# Substitutions in a nanobody against a PIN family toxin

The target is a putative toxin-antitoxin system toxin component of the PIN family, from the Microgenomates group.

Target sequence: MIKVFLDANVLFSAANSPTGGSAYVVELARAGKLRLFSSRLAVKEAERNLREKSTEAALLRFYDLLDEVTIELFDTNRARAKKSWEYLVGAKDAPILAAAIVSKAQFLITLDKKHFLNPQVLGIDLPIKILRPGGFIENYL

Starting nanobody, numbered sequentially along the chain: EVQLVESGGGLVQAGGSLRLSCVASGIRVSIHPLAWYRQPPGNERDWVATIVDDETAYADSVKGRFTVSRDNAKNTLYLQMNSLEPEDTATYYCWDNIRNIWGQGTLVTVSS

Predicted starting complex, target first:
């Protein structure tokens, strides 16, 4: 079964835009087609951003998502993650990349163009594939 | 099935120019992050350049001399190589990030 690690912005987008690609990836997990991974930090960041930047309806959909879909959580030592990955994705995103690699997920799904979906990062053959929800859907489903 | 086919390699004098092509099938070059790598004789494969959407990045050793681009209608990735040096001698590969697929390579030899 395909193992997919979700970045905070994908969790946010799934709740905020229930008909979008992020939401579709979540629906595939609800249907038992793939396993969802994330980190405690990513989940908390998504929740905070929904509370601060979106509607109450979106926040409620987020809580429904967490209740209805199994998301396995992986965390890493922040200092170790920075030491390994800060040079590539920056200090803020190093823990996410580290957690995704440690989880043994095949894919890290993100919408972050600045820190993940850029030529420096995507030019490297990493142990995990980093792509957008749409790229995952089109190429692996 | 996904396939990448490089061409355009050959023998060129130092200071010369060469354009490599990578024709893709089974993927759309407009969507996939794509990269050029090169493998000098007897050495490991080195990153050269990457294109993601409309953004590009280059290894320091080729910056200002090489340009990566694509033609979406022809589903082809290009590497324009100018001011070639003997140190640019290598087999050049294109690489599709999403599928982790490599082409067969095209040999570039730069003579002094």
């Amino acid at each position: 079964m395909i193992k997919v690690f979700l970045d905070a912005n994908v969790l946010f987008s799934a709740a905020n835009s229930p008909t979008g690609g992020s939401a579709y990836v979540v629906e595939l997990a609800r249907a038992g087609k793939l396993r969802l991974f994330s980190s405690r930090l990513a989940v908390k960041e998504a929740e905070r951003n929904l509370r601060e930047k979106s509607t109450e309806a979106a926040l409620l959909r987020f809580y429904d998502l967490l209740d209805e879909v199994t998301i396995e959580l992986f965390d890493t030592n922040r200092a170790r993650a920075k030491k390994s990955w800060e040079y590539l994705v920056g200090a803020k995103d190093a823990p996410i990349l580290a957690a995704a690699i440690v989880s043994k997920a095949q894919f890290l799904i993100t919408l972050d163009k600045k820190h993940f979906l850029n030529p420096q990062v995507l030019g490297i053959d990493l142990p995990i594939k980093i792509l957008r929800p749409g790229g995952f859907i089109e190429n692996y489903l | 099935e996904v396939q990448l086919v490089e061409s355009g390699g050959g023998l060129v004098q130092a200071g010369g120019s060469l354009r490599l092509s990578c024709v893709a099938s089974g993927i759309r070059v407009s969507i996939h992050p794509l990269a050029w790598y090169r493998q000098p004789p007897g050495n490991e494969r080195d990153w050269v350049a990457t294109i993601v959407d409309d953004e590009t990045a280059y290894a320091d050793s080729v910056k200002g001399r090489f340009t990566v681009s694509r033609d979406n209608a022809k589903n082809t990735l290009y590497l324009q190589m100018n001011s070639l040096e003997p140190e640019d001698t290598a087999t050049y590969y294109c690489w599709d990030n999403i599928r982790n697929i490599w082409g067969q390579g095209t040999l570039v030899t730069v003579s002094s």

Every structure and binding effect described here is computed, not measured.

## Trial 1: leucine in place of Arg99

Scoring places leucine in place of Arg99 about level with the starting design in predicted binding. In the binder's CDR3 loop, arginine rests against target Asn139, whereas leucine rests against target Tyr140. Trading one neighbour for the next appears to gain little, and the starting design remains the incumbent.

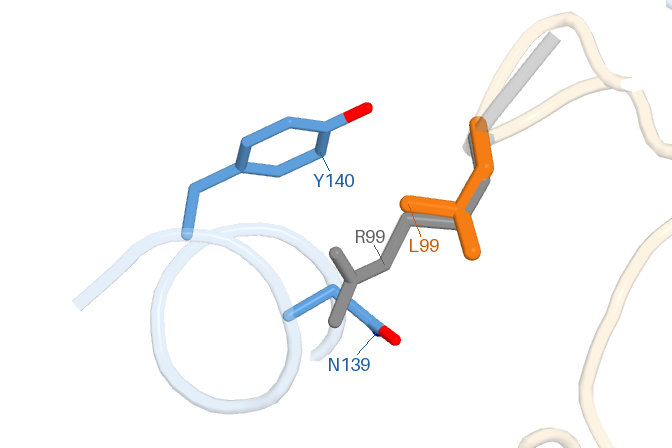
Leucine (orange) in place of Arg99 (gray), with target Asn139 and Tyr140 in blue. Here and below, any dashes link polar atoms that lie close in one sampled model; only those that persist from model to model count as bonds in the text.

## Trial 2: tryptophan in place of Asp53, leucine in place of Arg99

With tryptophan in place of Asp53 and leucine in place of Arg99, the predicted verdict is severe impairment. The incumbent's Asp53, in CDR2, forms a salt bridge with target Arg132, and its Arg99 touches target Asn139. The variant cannot be placed reliably on the target. Since leucine alone is neutral, suspicion falls on tryptophan.

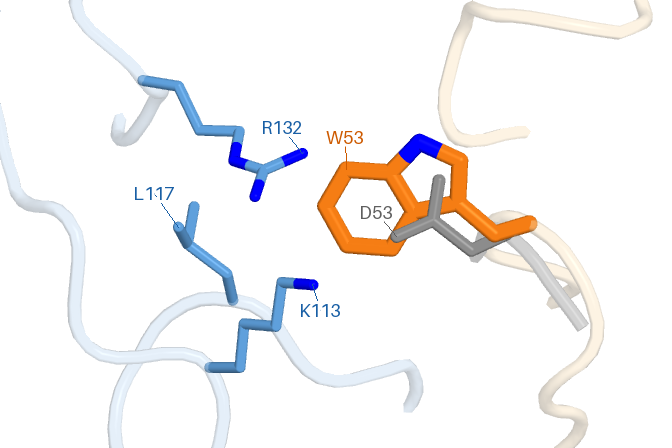
Tryptophan in place of Asp53, with target Lys113, Leu117 and Arg132.

## Trial 3: glutamine in place of Asn97, leucine in place of Arg99

The variant with glutamine in place of Asn97 and leucine in place of Arg99 is expected to bind more tightly than the incumbent. Binder Asn97 hydrogen-bonds to the backbone of target Leu122. Glutamine instead packs against Leu122 and bonds to the backbone of target Ile130, keeping its own backbone bond to target Lys129. Leucine, like arginine, contacts target Asn139.

Glutamine's extra methylene may let it combine packing with hydrogen bonding, although it is not tested without leucine. Both substitutions carry forward.

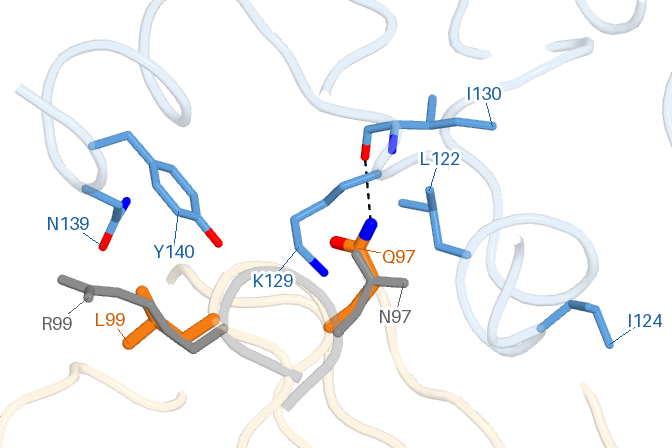
Glutamine in place of Asn97 and leucine in place of Arg99, with target Leu122, Lys129, Ile130 and Asn139.

## Trial 4: tyrosine in place of Ile98

With tyrosine in place of Ile98, the nanobody is predicted to bind less well. This CDR3 position keeps its contact with target Asn139 and its backbone hydrogen bond to target Tyr140, and now also reaches target Leu131 and Gly135. The added contacts do not explain the decline, though the ring may be too bulky to sit comfortably.

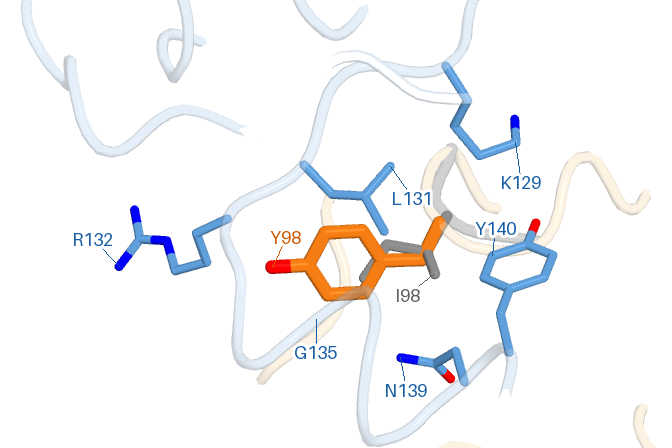
Tyrosine in place of Ile98, with target Leu131, Gly135, Asn139 and Tyr140.

## Trial 5: lysine in place of Pro33, glutamate in place of Ile98

Modelling puts lysine in place of Pro33, together with glutamate in place of Ile98, far below the incumbent. Binder Pro33, in CDR1, ordinarily lies against target Leu122, and binder Ile98 against target Asn139. No dependable arrangement emerges for the variant. Burying charges at packing positions is probably costly, but neither substitution can be singled out.

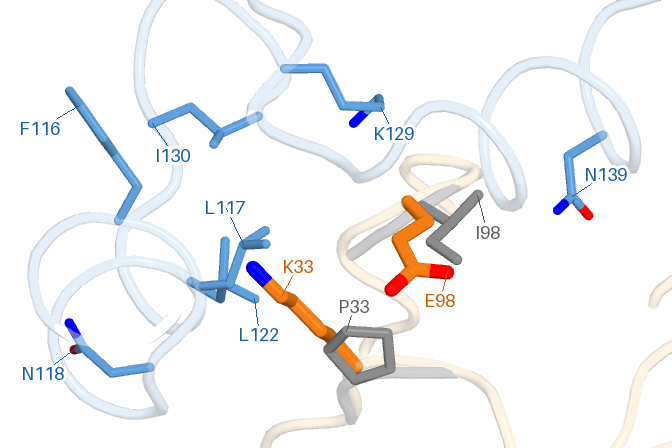
Lysine in place of Pro33 and glutamate in place of Ile98, laid onto the incumbent's pose, with target Leu122, Lys129 and Asn139.

## Trial 6: serine in place of His32, valine in place of Ile98

If serine goes in place of His32 and valine in place of Ile98, the forecast is weaker binding. The CDR1 histidine hydrogen-bonds to target Asn139, while the shorter serine finds no lasting partner. Valine preserves isoleucine's contacts and adds target Leu131. The lost hydrogen bond is a plausible cause, but valine's share is unknown.

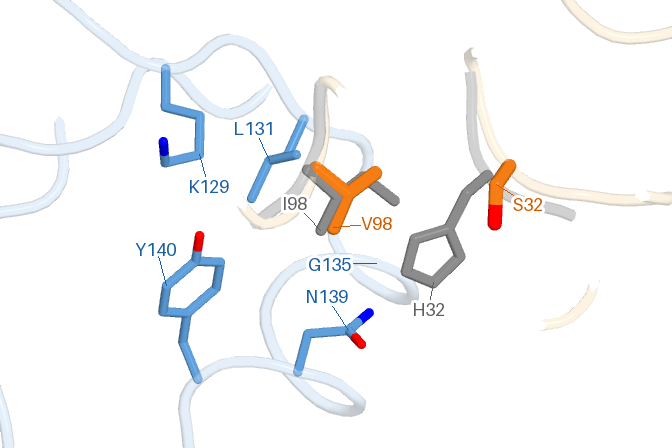
Serine in place of His32 and valine in place of Ile98, with target Leu131, Asn139 and Tyr140.

## Trial 7: serine in place of Thr50, alanine in place of Leu99

The variant with serine in place of Thr50 and alanine in place of Leu99 is expected to bind less tightly. In CDR2, serine keeps threonine's packing against target Pro119 and the hydrogen bond to that residue's backbone, but loses target Gly123. Alanine gives up target Asn139 and only grazes target Lys129.

Elsewhere, binder Trp47 gains target Gln120 and Ile124, and binder Trp95 also gains Ile124, while binder Gln97 loses target Leu122. Trimming both side chains seems to cost more than these shifts recover.

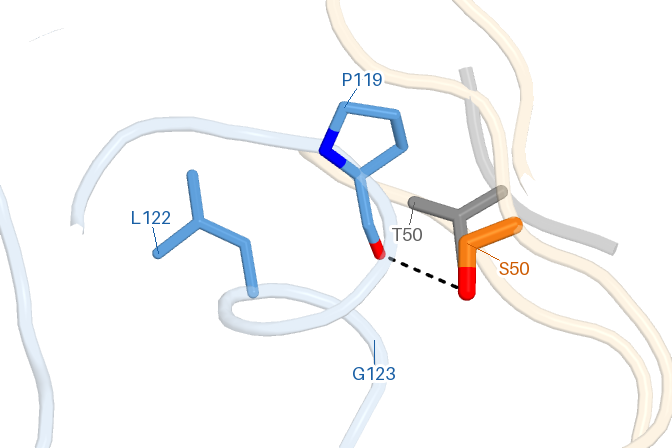
Serine in place of Thr50, with target Pro119, Leu122 and Gly123.

## Trial 8: threonine in place of Ile98

With threonine in place of Ile98, modelled binding improves. Threonine retains the contact with target Asn139 and the backbone bond to target Tyr140, and adds target Leu131. Binder Trp47, in the framework, picks up target Gln120.

Tyrosine and valine also reach Leu131, so that contact alone is an unlikely explanation. A compact, partly polar side chain may better suit a site bordered by both leucine and asparagine. Thr98 joins the incumbent.

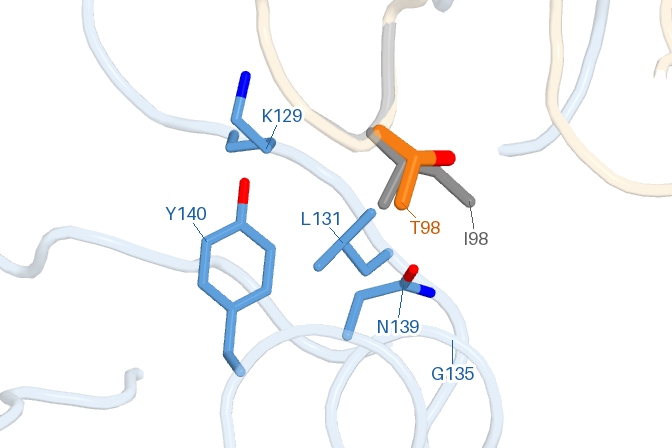
Threonine in place of Ile98, with target Leu131, Asn139 and Tyr140.

## Trial 9: tryptophan in place of Asp53

The prediction for tryptophan in place of Asp53, now on its own, falls far below the incumbent. The salt bridge to target Arg132 gives way to packing against the same residue. An indole can lie along arginine but cannot balance its charge, so lost attraction, added bulk or both may explain this result and that of trial 2.

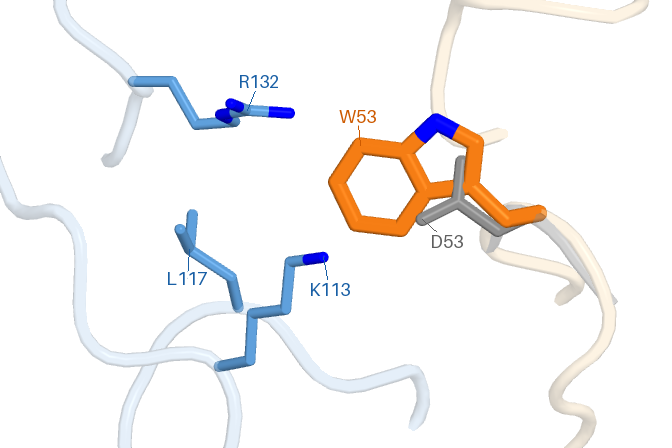
Tryptophan in place of Asp53, with target Lys113, Leu117 and Arg132.

## Trial 10: methionine in place of Glu55

If methionine is introduced in place of Glu55, the computed verdict is impairment. Both side chains rest against target Pro119 from CDR2, so the contacts leave the loss unexplained. A more hydrophobic residue is not automatically a better neighbour for proline.

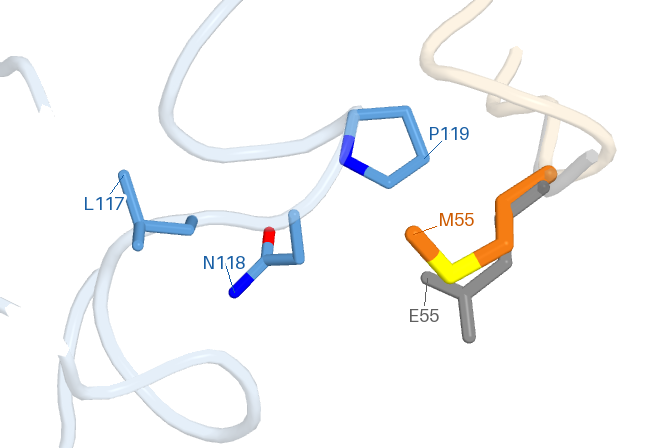
Methionine in place of Glu55, with target Leu117, Asn118 and Pro119.

## Trial 11: glycine in place of Asn100

The variant with glycine in place of Asn100 is predicted to bind more tightly. The CDR3 asparagine only brushes target Asp125 and Lys129, and glycine brushes Lys129 alone. Binder Leu99 gains target Tyr140, while binder Trp47 loses target Gln120 and binder Gln97 loses its backbone bond to Lys129.

These mixed changes offer no clear explanation. Glycine permits unusual backbone angles and may let the loop settle with less strain. Gly100 carries forward.

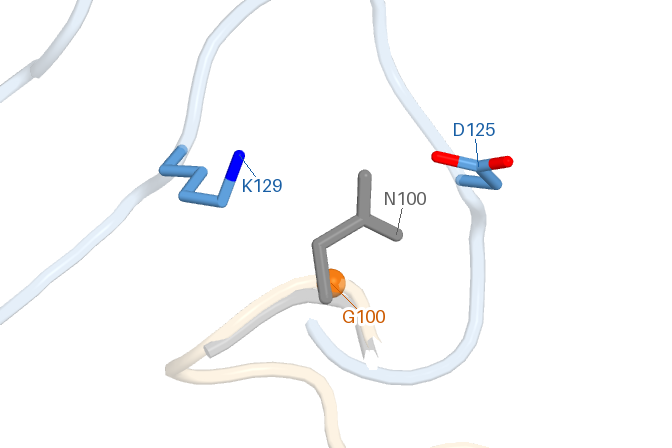
Glycine in place of Asn100, with target Asp125 and Lys129.

## Trial 12: arginine in place of Gln97

With arginine in place of Gln97, the nanobody is expected to bind far worse. Glutamine lies against target Leu122 and bonds to the backbone of target Ile130, whereas the variant's placement is too uncertain to assign contacts. A longer, charged side chain probably fits poorly among these nonpolar residues.

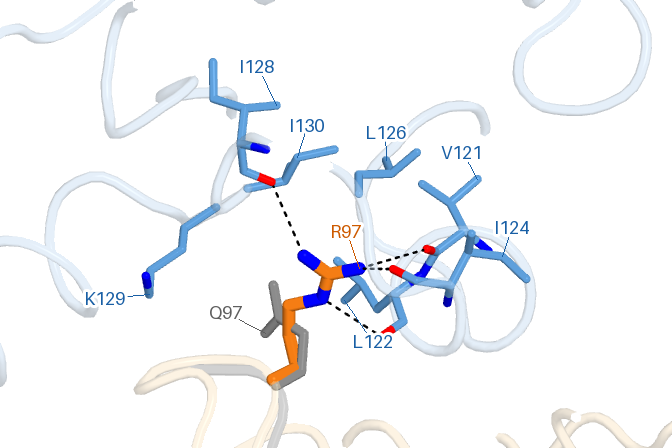
Arginine in place of Gln97, with target Leu122, Ile124, Lys129 and Ile130.

## Trial 13: isoleucine in place of Thr50

Isoleucine in place of Thr50 ranks far below the incumbent in predicted binding. It keeps target Pro119 and Gly123 and adds Leu122, but binder Ala57 loses target Gln120 and binder Trp95 loses target Ile124. The larger side chain may push neighbouring surfaces apart. It also lacks threonine's hydroxyl, although the hydrogen bond to Pro119 seen earlier is absent from this incumbent.

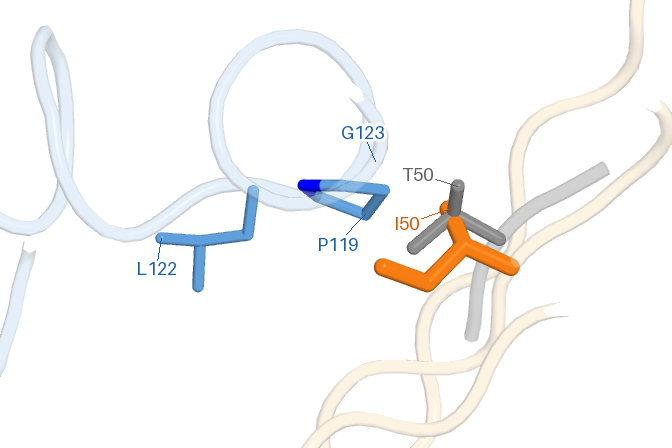
Isoleucine in place of Thr50, with target Pro119, Leu122 and Gly123.

## Trial 14: aspartate in place of Ile31

If aspartate goes in place of Ile31, the predicted verdict is essentially no change. The CDR1 isoleucine has no persistent target contact, and aspartate lands near the similarly charged target Glu138. Water may screen the repulsion at this apparently peripheral position. The incumbent keeps Ile31.

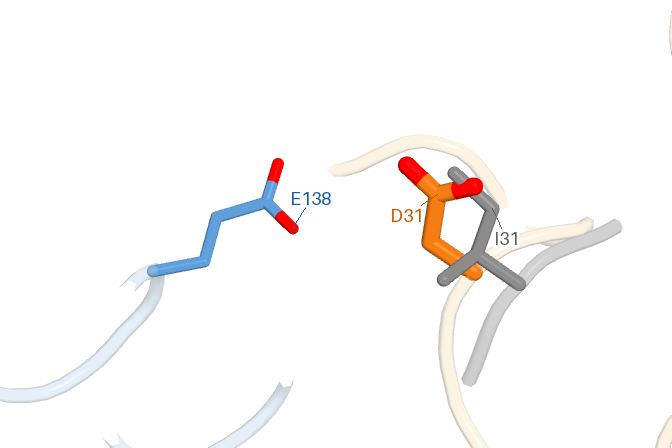
Aspartate in place of Ile31, with target Glu138.

## Trial 15: aspartate in place of Thr50

The variant with aspartate in place of Thr50 is expected to bind far less tightly. Threonine sits against target Pro119 and Gly123, while aspartate yields no trustworthy model of the complex. Neither target residue offers a positive charge, so burying a carboxylate here is likely expensive.

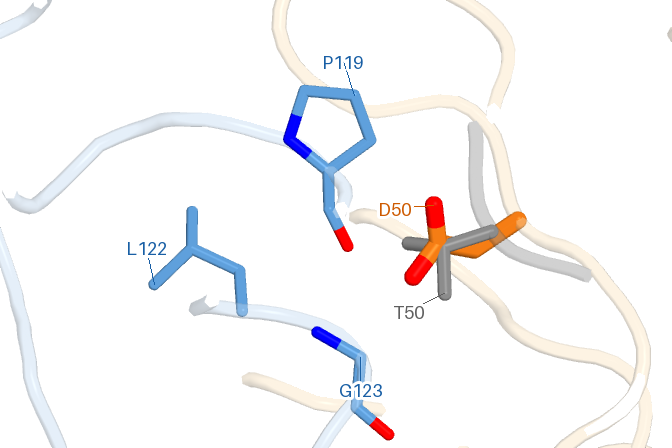
Aspartate in place of Thr50, laid onto the incumbent's pose, with target Pro119, Leu122 and Gly123.

## Trial 16: tryptophan in place of Val52

With tryptophan in place of Val52, computed binding is weaker. Both CDR2 side chains contact target Pro119 and Leu122. Binder Trp47 gains target Gln120 and Ile124, but binder Leu99 loses target Tyr140. The large ring finds no new partner and may shift the nanobody at CDR3's expense.

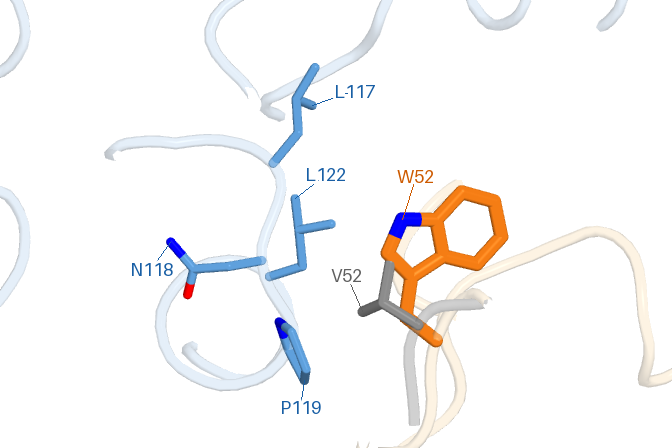
Tryptophan in place of Val52, with target Asn118, Pro119 and Leu122.

## The final design

The best design is the incumbent from trial 11, predicted to bind far better than the start, with a confidently modelled interface. It carries glutamine in place of Asn97, threonine in place of Ile98, leucine in place of Arg99 and glycine in place of Asn100, all in CDR3.

Final sequence: EVQLVESGGGLVQAGGSLRLSCVASGIRVSIHPLAWYRQPPGNERDWVATIVDDETAYADSVKGRFTVSRDNAKNTLYLQMNSLEPEDTATYYCWDQTLGIWGQGTLVTVSS

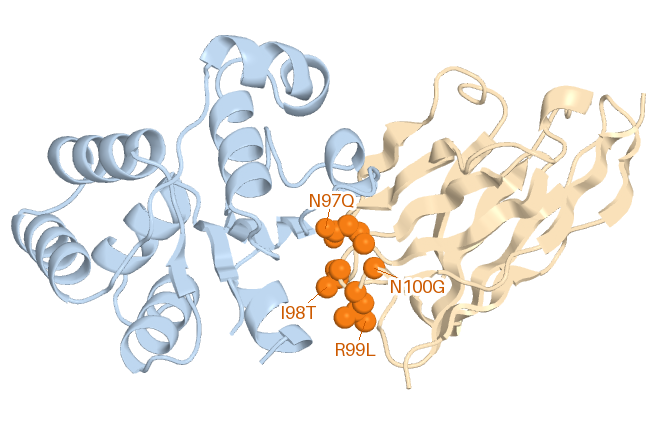
The final complex, with the target pale blue, the binder pale orange and side chains that differ from the start as orange spheres.

## What this target wants from a binder

The predictions favor close coverage of target Pro119 through Asp125. Binder Pro33, Trp47, Thr50, Val52, Glu55, Ala57 and Trp95 supply the packing, while binder Tyr37 hydrogen-bonds to the target backbone. Position 50 appears to need a small, uncharged, polar side chain, with threonine the best tried. Valine is preferred to tryptophan at 52, and glutamate to methionine at 55.

In CDR3, the predictions favor glutamine at 97, reaching the backbone of target Ile130, and compact threonine at 98, beside target Leu131 and Asn139. Leucine at 99 covers target Asn139 and Tyr140, though it brings no gain alone. Glycine is favored at 100, possibly for loop shape.

Aspartate at binder position 53 is worth keeping over tryptophan, although its salt bridge to target Arg132 is not among the final model's contacts. The changes to avoid are large aromatic rings at binder positions 52, 53 and 98, extra bulk or negative charge at 50, and arginine at 97. Charges at 33 and 98, and shortened side chains at 32, 50 and 99, are also disfavored, but only on the evidence of paired substitutions.